The target is a bacterial 5'-nucleotidase, and the sequence shown may cover only one of its domains.

Target sequence: MKKILLTNDDGYHAKGIKALEQALEKMAEIYVVAPKHEKSACSQCITITAPLRAEKIKGKEGRHYRIDDGTPSDCVYLAINELFKHVSFDLVISGINLGSNMGEDTIYSGTVAGAIEGTIQGVPSIAISQILSNKIKHSLKF

Starting nanobody (VHH), numbered sequentially along the chain: QVQLQESGGGLVQPGGSLRLSCAASGTIYNSLVMGWYRQAPGKERELVASIIAGIFTLYAESVEGRFTISRDNVKNTLYLQMNSLKPEDTAMYYCRDGLSGSWGQGTQVTVSS

Here is the predicted structure of the unmutated complex.
Amino acid sequence: MKKILLTNDDGYHAKGIKALEQALEKMAEIYVVAPKHEKSACSQCITITAPLRAEKIKGKEGRHYRIDDGTPSDCVYLAINELFKHVSFDLVISGINLGSNMGEDTIYSGTVAGAIEGTIQGVPSIAISQILSNKIKHSLKF
Amino acid sequence: QVQLQESGGGLVQPGGSLRLSCAASGTIYNSLVMGWYRQAPGKERELVASIIAGIFTLYAESVEGRFTISRDNVKNTLYLQMNSLKPEDTAMYYCRDGLSGSWGQGTQVTVSS
């Protein structure tokens, strides 16, 4: 059975990553390592020095962790190298980011950063975002 | 909501091939996790193949090496190429969009000896 690592930028409890897990749960062994809270881009936010804290989630067969003060890249790194170092992941998926994610900020997006870290670690990786546009909202006003 | 229409089922001899199609209408890009399932009489519906983001594929062990899932983004169509068909592959085949949970109506595949 294929082994898939999920992470995101919106946090462990966000609807996007839960929807993704539900869509995949019957076809793969799902592992989730995600930030405890939403990690918004902030030009003045700096992680100076903090040990990353991983909280194992009860009732998930030891496959789910929340990471305090960690980025999606930290989550993927910790999952592959520490928390699940005996697991050979077949795919890393970062997402689904359900907020607006403008194209000009794609390089700095935490969602994309998670997929990049997976690729650096040698695992095929995908970043998934749902982008809302004014064109779609105007169409819904029928 | 995604509307799904399967086609391409039929009667085929053992060792034969079929290609199933699933046309998705109304919503083109919300179908990031799609799959083919099948249900034989008296059995539970089971996963056959899945494709994630149009590029990463998963297969049931019973069909790996014989079946190929693919997606044509221009036609917005999901395919299942079924080669080396066996009587055990006889079932109603369904297309599913994993995110919305929508199912197609199904297309019958019958492999007769």

All structures and binding outcomes described here are computed predictions, with no affinity measurements behind them.

## Trial 1: V33L

The first mutation, V33L, enlarges a CDR1 residue of the binder that rests on A23 and L24 in a target helix. The variant is predicted to bind more weakly, so the starting design remains the parent sequence. No reliable pose emerges from which to read new contacts, but the space beside the helix may suit valine better than the longer leucine.

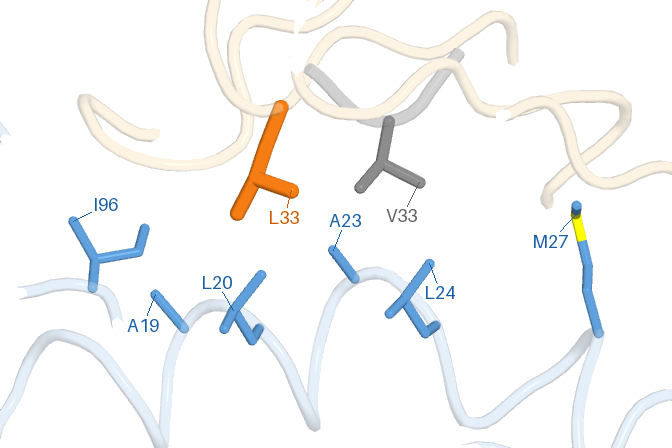
V33L beside target A23, L24 and M27, with the old side chain in gray, the new one in orange and target residues in blue. These views use one predicted model apiece and draw its polar contacts as dashes; the text counts only contacts that most of the models share.

## Trial 2: F56W and L99V

F56W enlarges a CDR2 ring lying against target L91, while L99V shortens a CDR3 side chain that meets target A19 and I96. Predicted affinity falls, and the pair is dropped. The binder's placement is uncertain, and the loss could stem from extra bulk at 56, reduced reach at 99, or both.

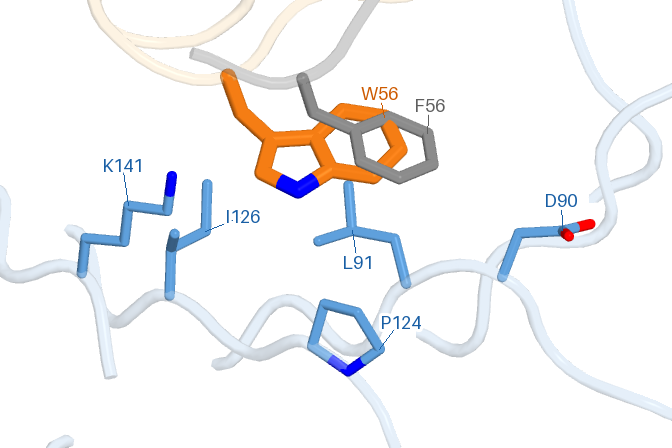
F56W with target D90, L91 and I126.

## Trial 3: G98L

G98L adds a side chain to a CDR3 glycine that only grazes target A23. This design is predicted to bind more tightly and becomes the parent sequence. L98 now sits firmly against A23, and the binder shifts: F56 gains target K2 and L58 gains target A28, while V33 leaves A23 and S50 leaves target M27. Leucine probably covers nonpolar helix surface that glycine leaves open, although the change in pose may also contribute.

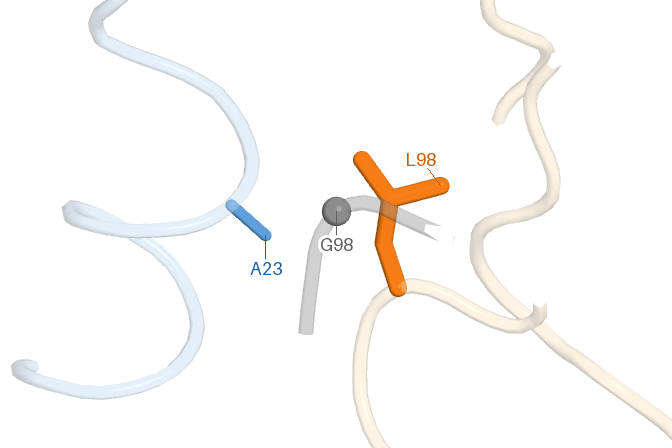
G98L next to target A23.

## Trial 4: I55Y and F56R

Two neighbors in CDR2 change together. I55Y alters a residue with no lasting target contact, and F56R replaces the ring that lies against target K2, D90 and L91. Predicted affinity falls sharply, and neither mutation is kept. The model offers no dependable pose. Arginine might pair with D90, but it would also bring positive charge near K2 and remove the ring from L91; the tyrosine's share in the loss cannot be separated.

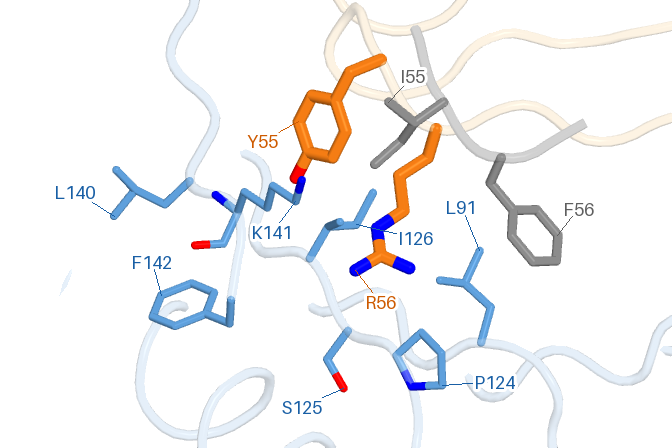
I55Y and F56R with target L91, I126 and K141.

## Trial 5: L32I

L32I exchanges a CDR1 leucine, in contact with I128 on a target strand, for its isomer. Tighter binding is predicted, and the mutation joins G98L in the parent sequence. I32 retains I128 and also reaches target K137. Since the two side chains have the same size and similar hydrophobicity, the gain probably reflects shape, with isoleucine branching closer to the backbone.

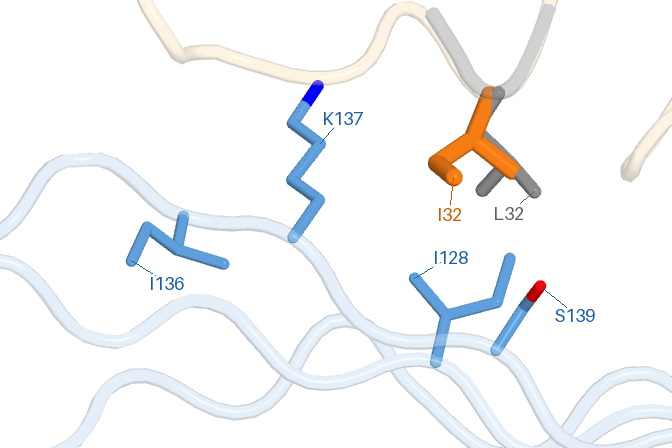
L32I with target I128 and K137.

## Trial 6: I52P and L58F

In CDR2, I52P replaces a side chain that meets target L24 and I93, and L58F replaces one lying against target K2 and M27. The double mutant is predicted to bind much more weakly and is discarded.

The pose moves, leaving P52 only brushing target L20, A23, I96 and I128, while F58 settles on target I4 and L24. New contacts include a hydrogen bond from binder S50 to the backbone of A23, but binder A53, F56 and L99 lose target I126, L91 and I96, respectively. Proline may distort the loop, or phenylalanine may displace it toward a poorer fit.

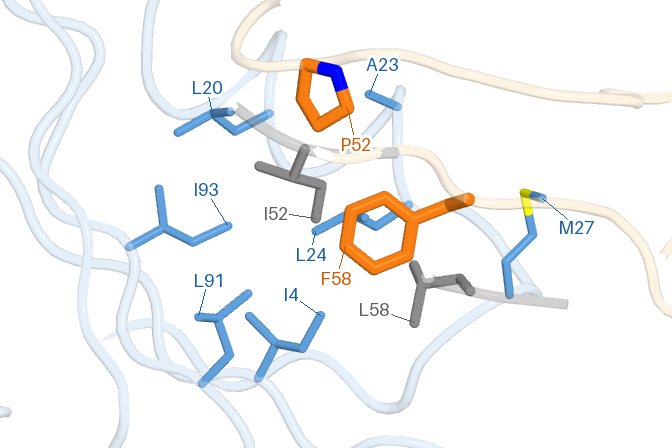
I52P and L58F among target I4, L24, M27 and I93.

## Trial 7: Y29F and F56P

Y29F removes the hydroxyl from a CDR1 tyrosine in marginal contact with target K137, and F56P removes the aromatic ring from target K2, D90 and L91. A large fall in predicted affinity follows, leaving the parent sequence unchanged. No pose is trustworthy. Proline is the likelier cause, as it both gives up packing surface and constrains the backbone, but neither mutation is tested alone.

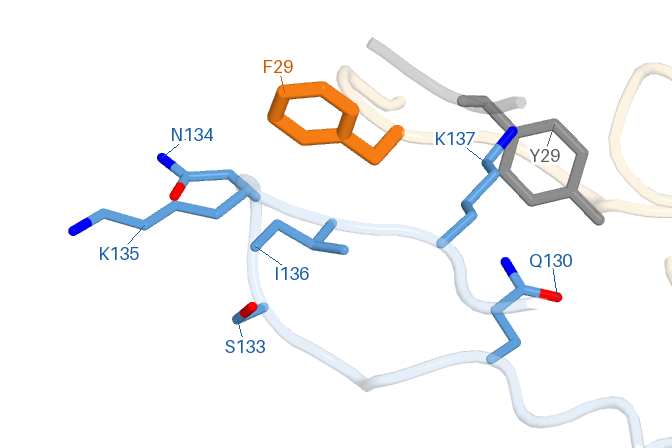
Y29F near target K135, I136 and K137.

## Trial 8: A53L and L99I

A53L extends a small CDR2 residue that touches target I126, and L99I reshapes the CDR3 side chain on target A19 and I96. Predicted affinity rises, and both mutations enter the parent sequence.

L53 spans I126 and I128, whereas I99 makes only light contact with target A19, L20, A23 and I96. Elsewhere in the binder, I32 gains I96, and V33 engages A23 and target L24. Fuller coverage of the hydrophobic strand by L53 is a plausible explanation, though the gain can be assigned only to the pair.

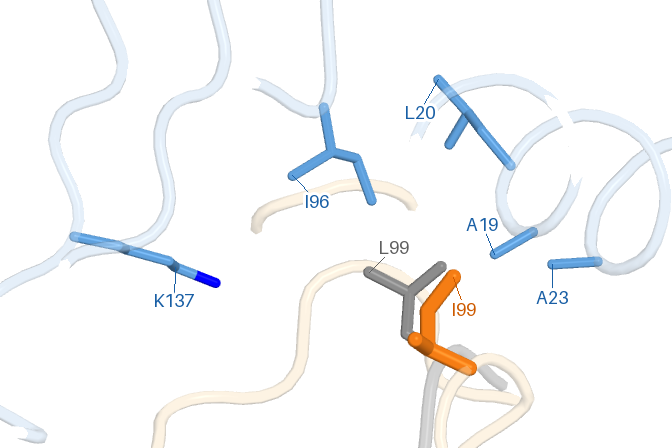
L99I with target A19, L20, A23 and I96.

## Trial 9: L58D

L58D places an acidic residue where the binder's leucine lies against target K2, M27 and A28. The variant is predicted to bind far more weakly and is not retained. Its pose is too uncertain to interpret. Although a nearby lysine might seem to invite a salt bridge, the result suggests that nonpolar packing matters more here, and burying a carboxylate against methionine and alanine would be costly.

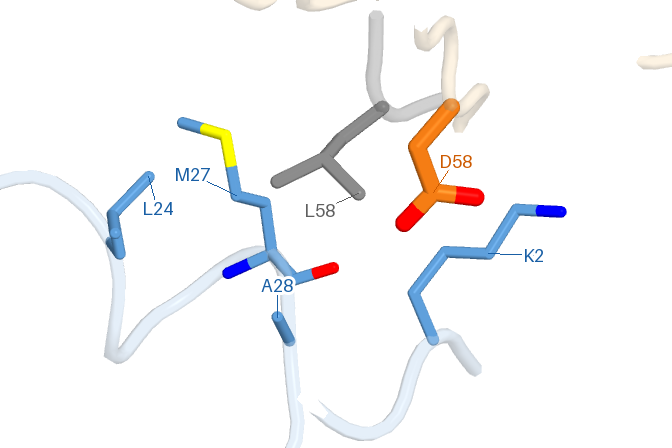
L58D beside target K2, M27 and A28.

## Trial 10: I52V

I52V trims one carbon from the binder side chain on target L24 and I93. Predicted affinity is essentially unchanged, and the parent sequence keeps isoleucine. V52 touches L24, I93 and target I126 only lightly, while binder F56 picks up target I4 and binder I99 firms up on target A19. These small adjustments may offset the looser packing at 52.

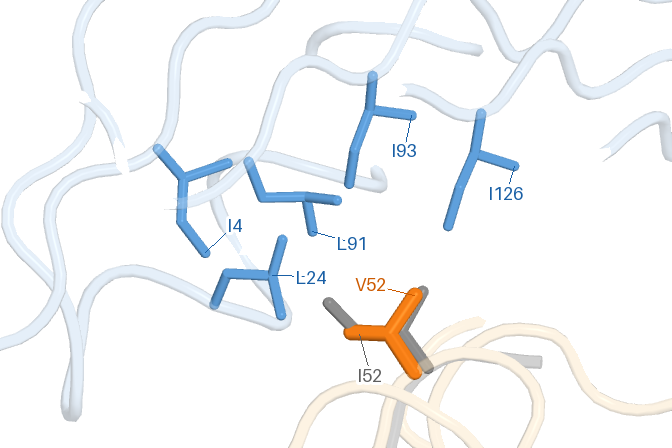
I52V with target L24, I93 and I126.

## Trial 11: F56W and L58W

F56W and L58W put tryptophans at two CDR2 positions, the first contacting target K2, D90 and L91 and the second target K2, M27 and A28. Much weaker binding is predicted, and the pair is rejected.

W56 keeps its partners and adds target I4, but W58 holds only M27. Binder S50 gains M27 as framework residue L47 loses it, and binder I99 gains target A19 and I96. Added contacts therefore need not improve a design. The two large rings may crowd this edge of the site, with neither individually shown to be responsible.

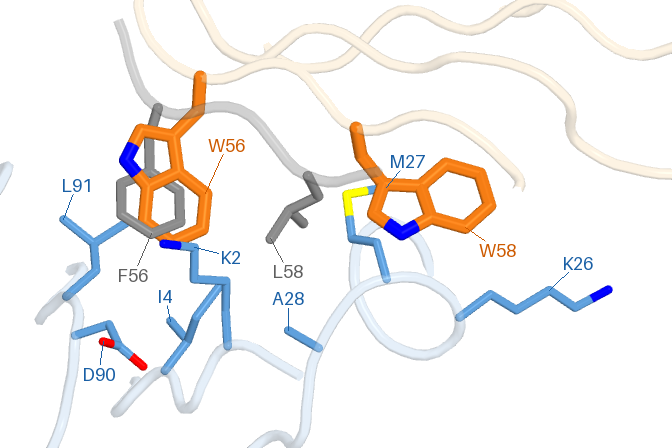
F56W and L58W with target K2, M27, D90 and L91.

## Trial 12: L58V

L58V shortens the binder leucine on target K2, M27 and A28 while keeping it nonpolar. Predicted affinity falls steeply, so L58 stays. The model cannot place this variant with confidence. Taken with the aspartate and the aromatic replacements, which were tested only in pairs, the result suggests that the position needs leucine's length and shape as well as its hydrophobicity.

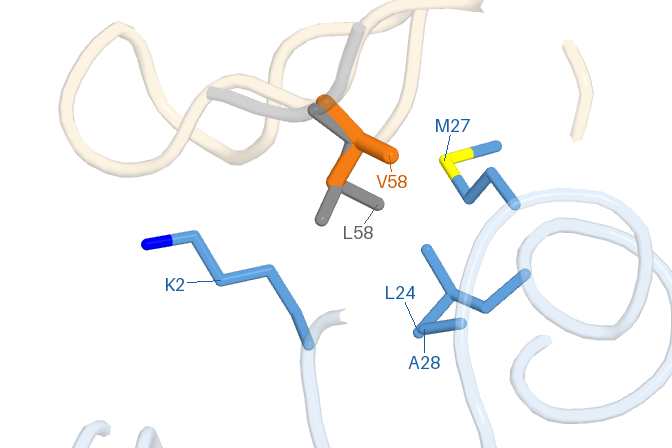
L58V beside target K2, M27 and A28.

## Trial 13: I32L

I32L restores the original CDR1 leucine at a position where isoleucine now contacts target I96 and I128. The reversion is predicted to bind much more weakly and is set aside. L32 meets the same two residues, and binder L58 even gains target I4, so the contacts do not explain the loss. The direction nevertheless agrees with trial 5, supporting a preference for isoleucine in two different backgrounds.

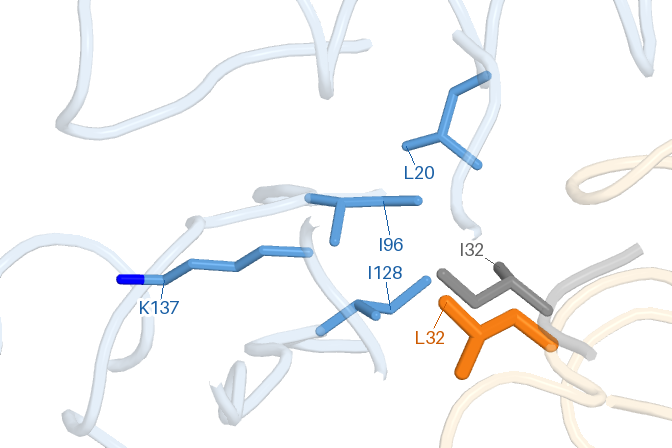
I32L with target I96, I128 and K137.

## Trial 14: Y29N

Y29N substitutes a small polar residue for a CDR1 tyrosine that has no stable target contact in the parent sequence. Predicted affinity holds about level, and the mutation is not adopted. N29 likewise stays clear of the target, and the only added contact is between binder I99 and target A19. Position 29 appears to lie outside the working interface.

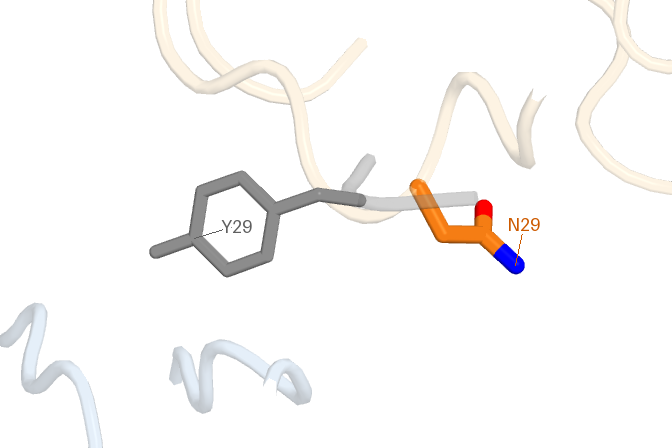
Y29N, with the old binder superposed on the new pose and no target residue near enough to draw.

## Trial 15: I55V

I55V shortens a CDR2 residue that now leans on target K141. The variant is predicted to bind about as tightly as the parent sequence, which is retained. V55 has no persistent target contact, and binder F56 loses target D90. Both contacts therefore seem to contribute little, perhaps because these charged target residues offer limited nonpolar surface.

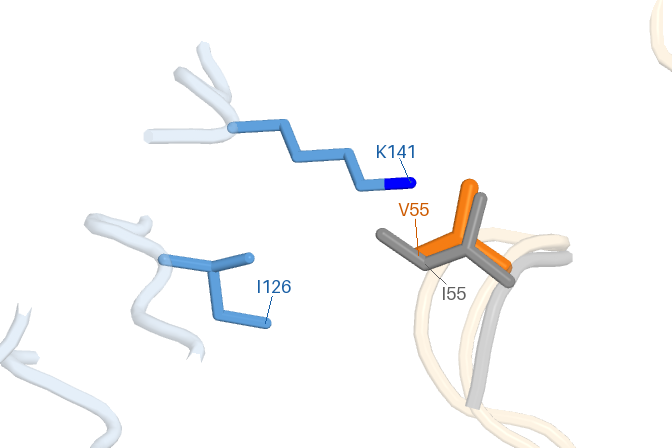
I55V near target I126 and K141.

## Trial 16: N30D and I52V

N30D alters a CDR1 residue whose backbone forms a hydrogen bond with target K137, and I52V again trims the side chain on target L24 and I93. There is no appreciable change in predicted affinity, and neither mutation is carried forward. D30 makes no lasting contact, V52 lightly touches L24, I93 and target I126, and binder F56 gains target I4. Because I52V is neutral alone, the lost hydrogen bond appears dispensable, and the new charge finds no steady partner in K137.

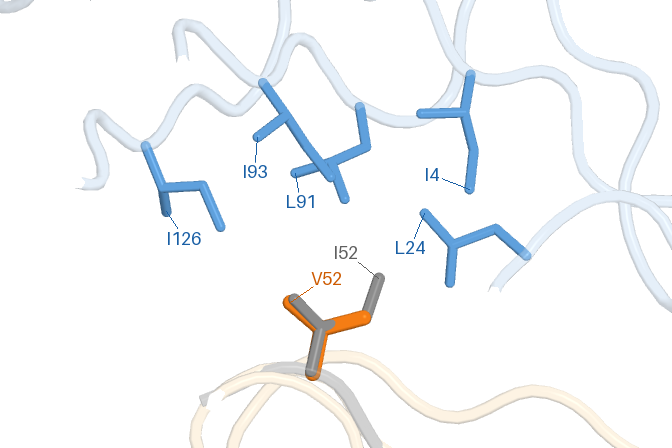
I52V with target I4, L24, I93 and I126.

## Trial 17: L53F

L53F introduces an aromatic ring where the binder's leucine bridges target I126 and I128. Predicted affinity falls, and leucine is kept. F53 loses I128 and merely skims I126. The flat, rigid ring probably fits between these two branched side chains less well than leucine does.

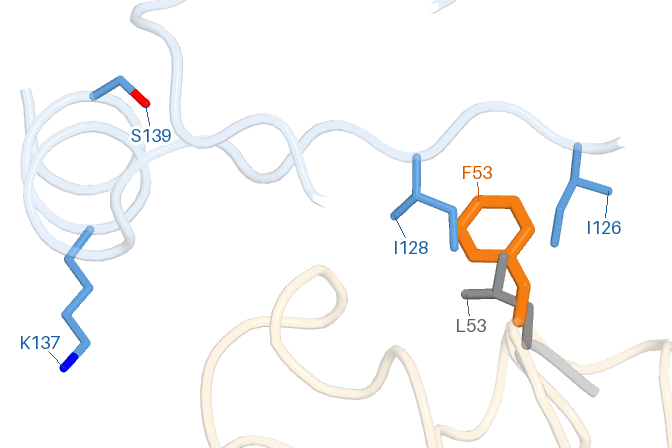
L53F beside target I126 and I128.

## The final design and the target's preferences

The best design is the parent sequence established in trial 8, carrying L32I, A53L, G98L and L99I. It is predicted to bind far more tightly than the starting nanobody, although confidence in its modelled interface is only moderate.

Final sequence: QVQLQESGGGLVQPGGSLRLSCAASGTIYNSIVMGWYRQAPGKERELVASIILGIFTLYAESVEGRFTISRDNVKNTLYLQMNSLKPEDTAMYYCRDLISGSWGQGTQVTVSS

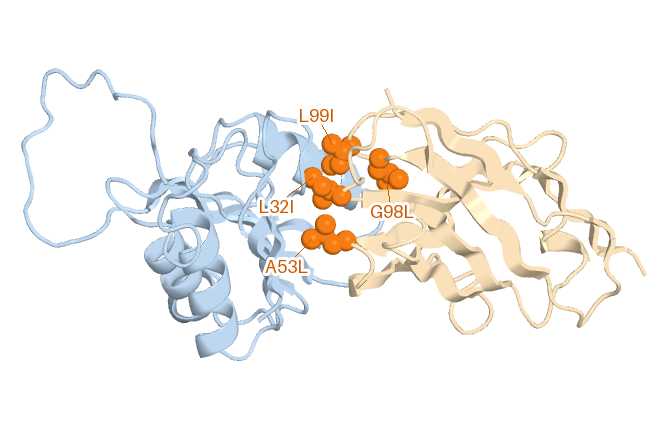
The final complex, with the target in pale blue, the binder in pale orange and the side chains that differ from the start as orange spheres.

The predictions favor a largely hydrophobic binder surface built from medium-sized, closely fitting side chains. Against the target helix bearing A23 and L24, they favor valine at binder position 33 and leucine at 98. Over target I96, I126 and I128, they favor isoleucine at 32 and leucine at 53, the latter introduced together with isoleucine at 99. Position 52 accepts isoleucine or valine against target L24 and I93. Around target K2, M27, A28 and L91, the preferred combination is F56 and L58, supported by framework L47, although replacements at 56 were tested only alongside other mutations.

Binder positions 29, 30 and 55 tolerate the changes to asparagine, aspartate and valine, respectively, with no predicted benefit. The predictions argue against leucine at 32 or 33, phenylalanine at 53, and aspartate or valine at 58. They also disfavor the tested combinations that bring proline, arginine or tryptophan into CDR2. At this site, matching side-chain shape appears to matter more than adding bulk or charge.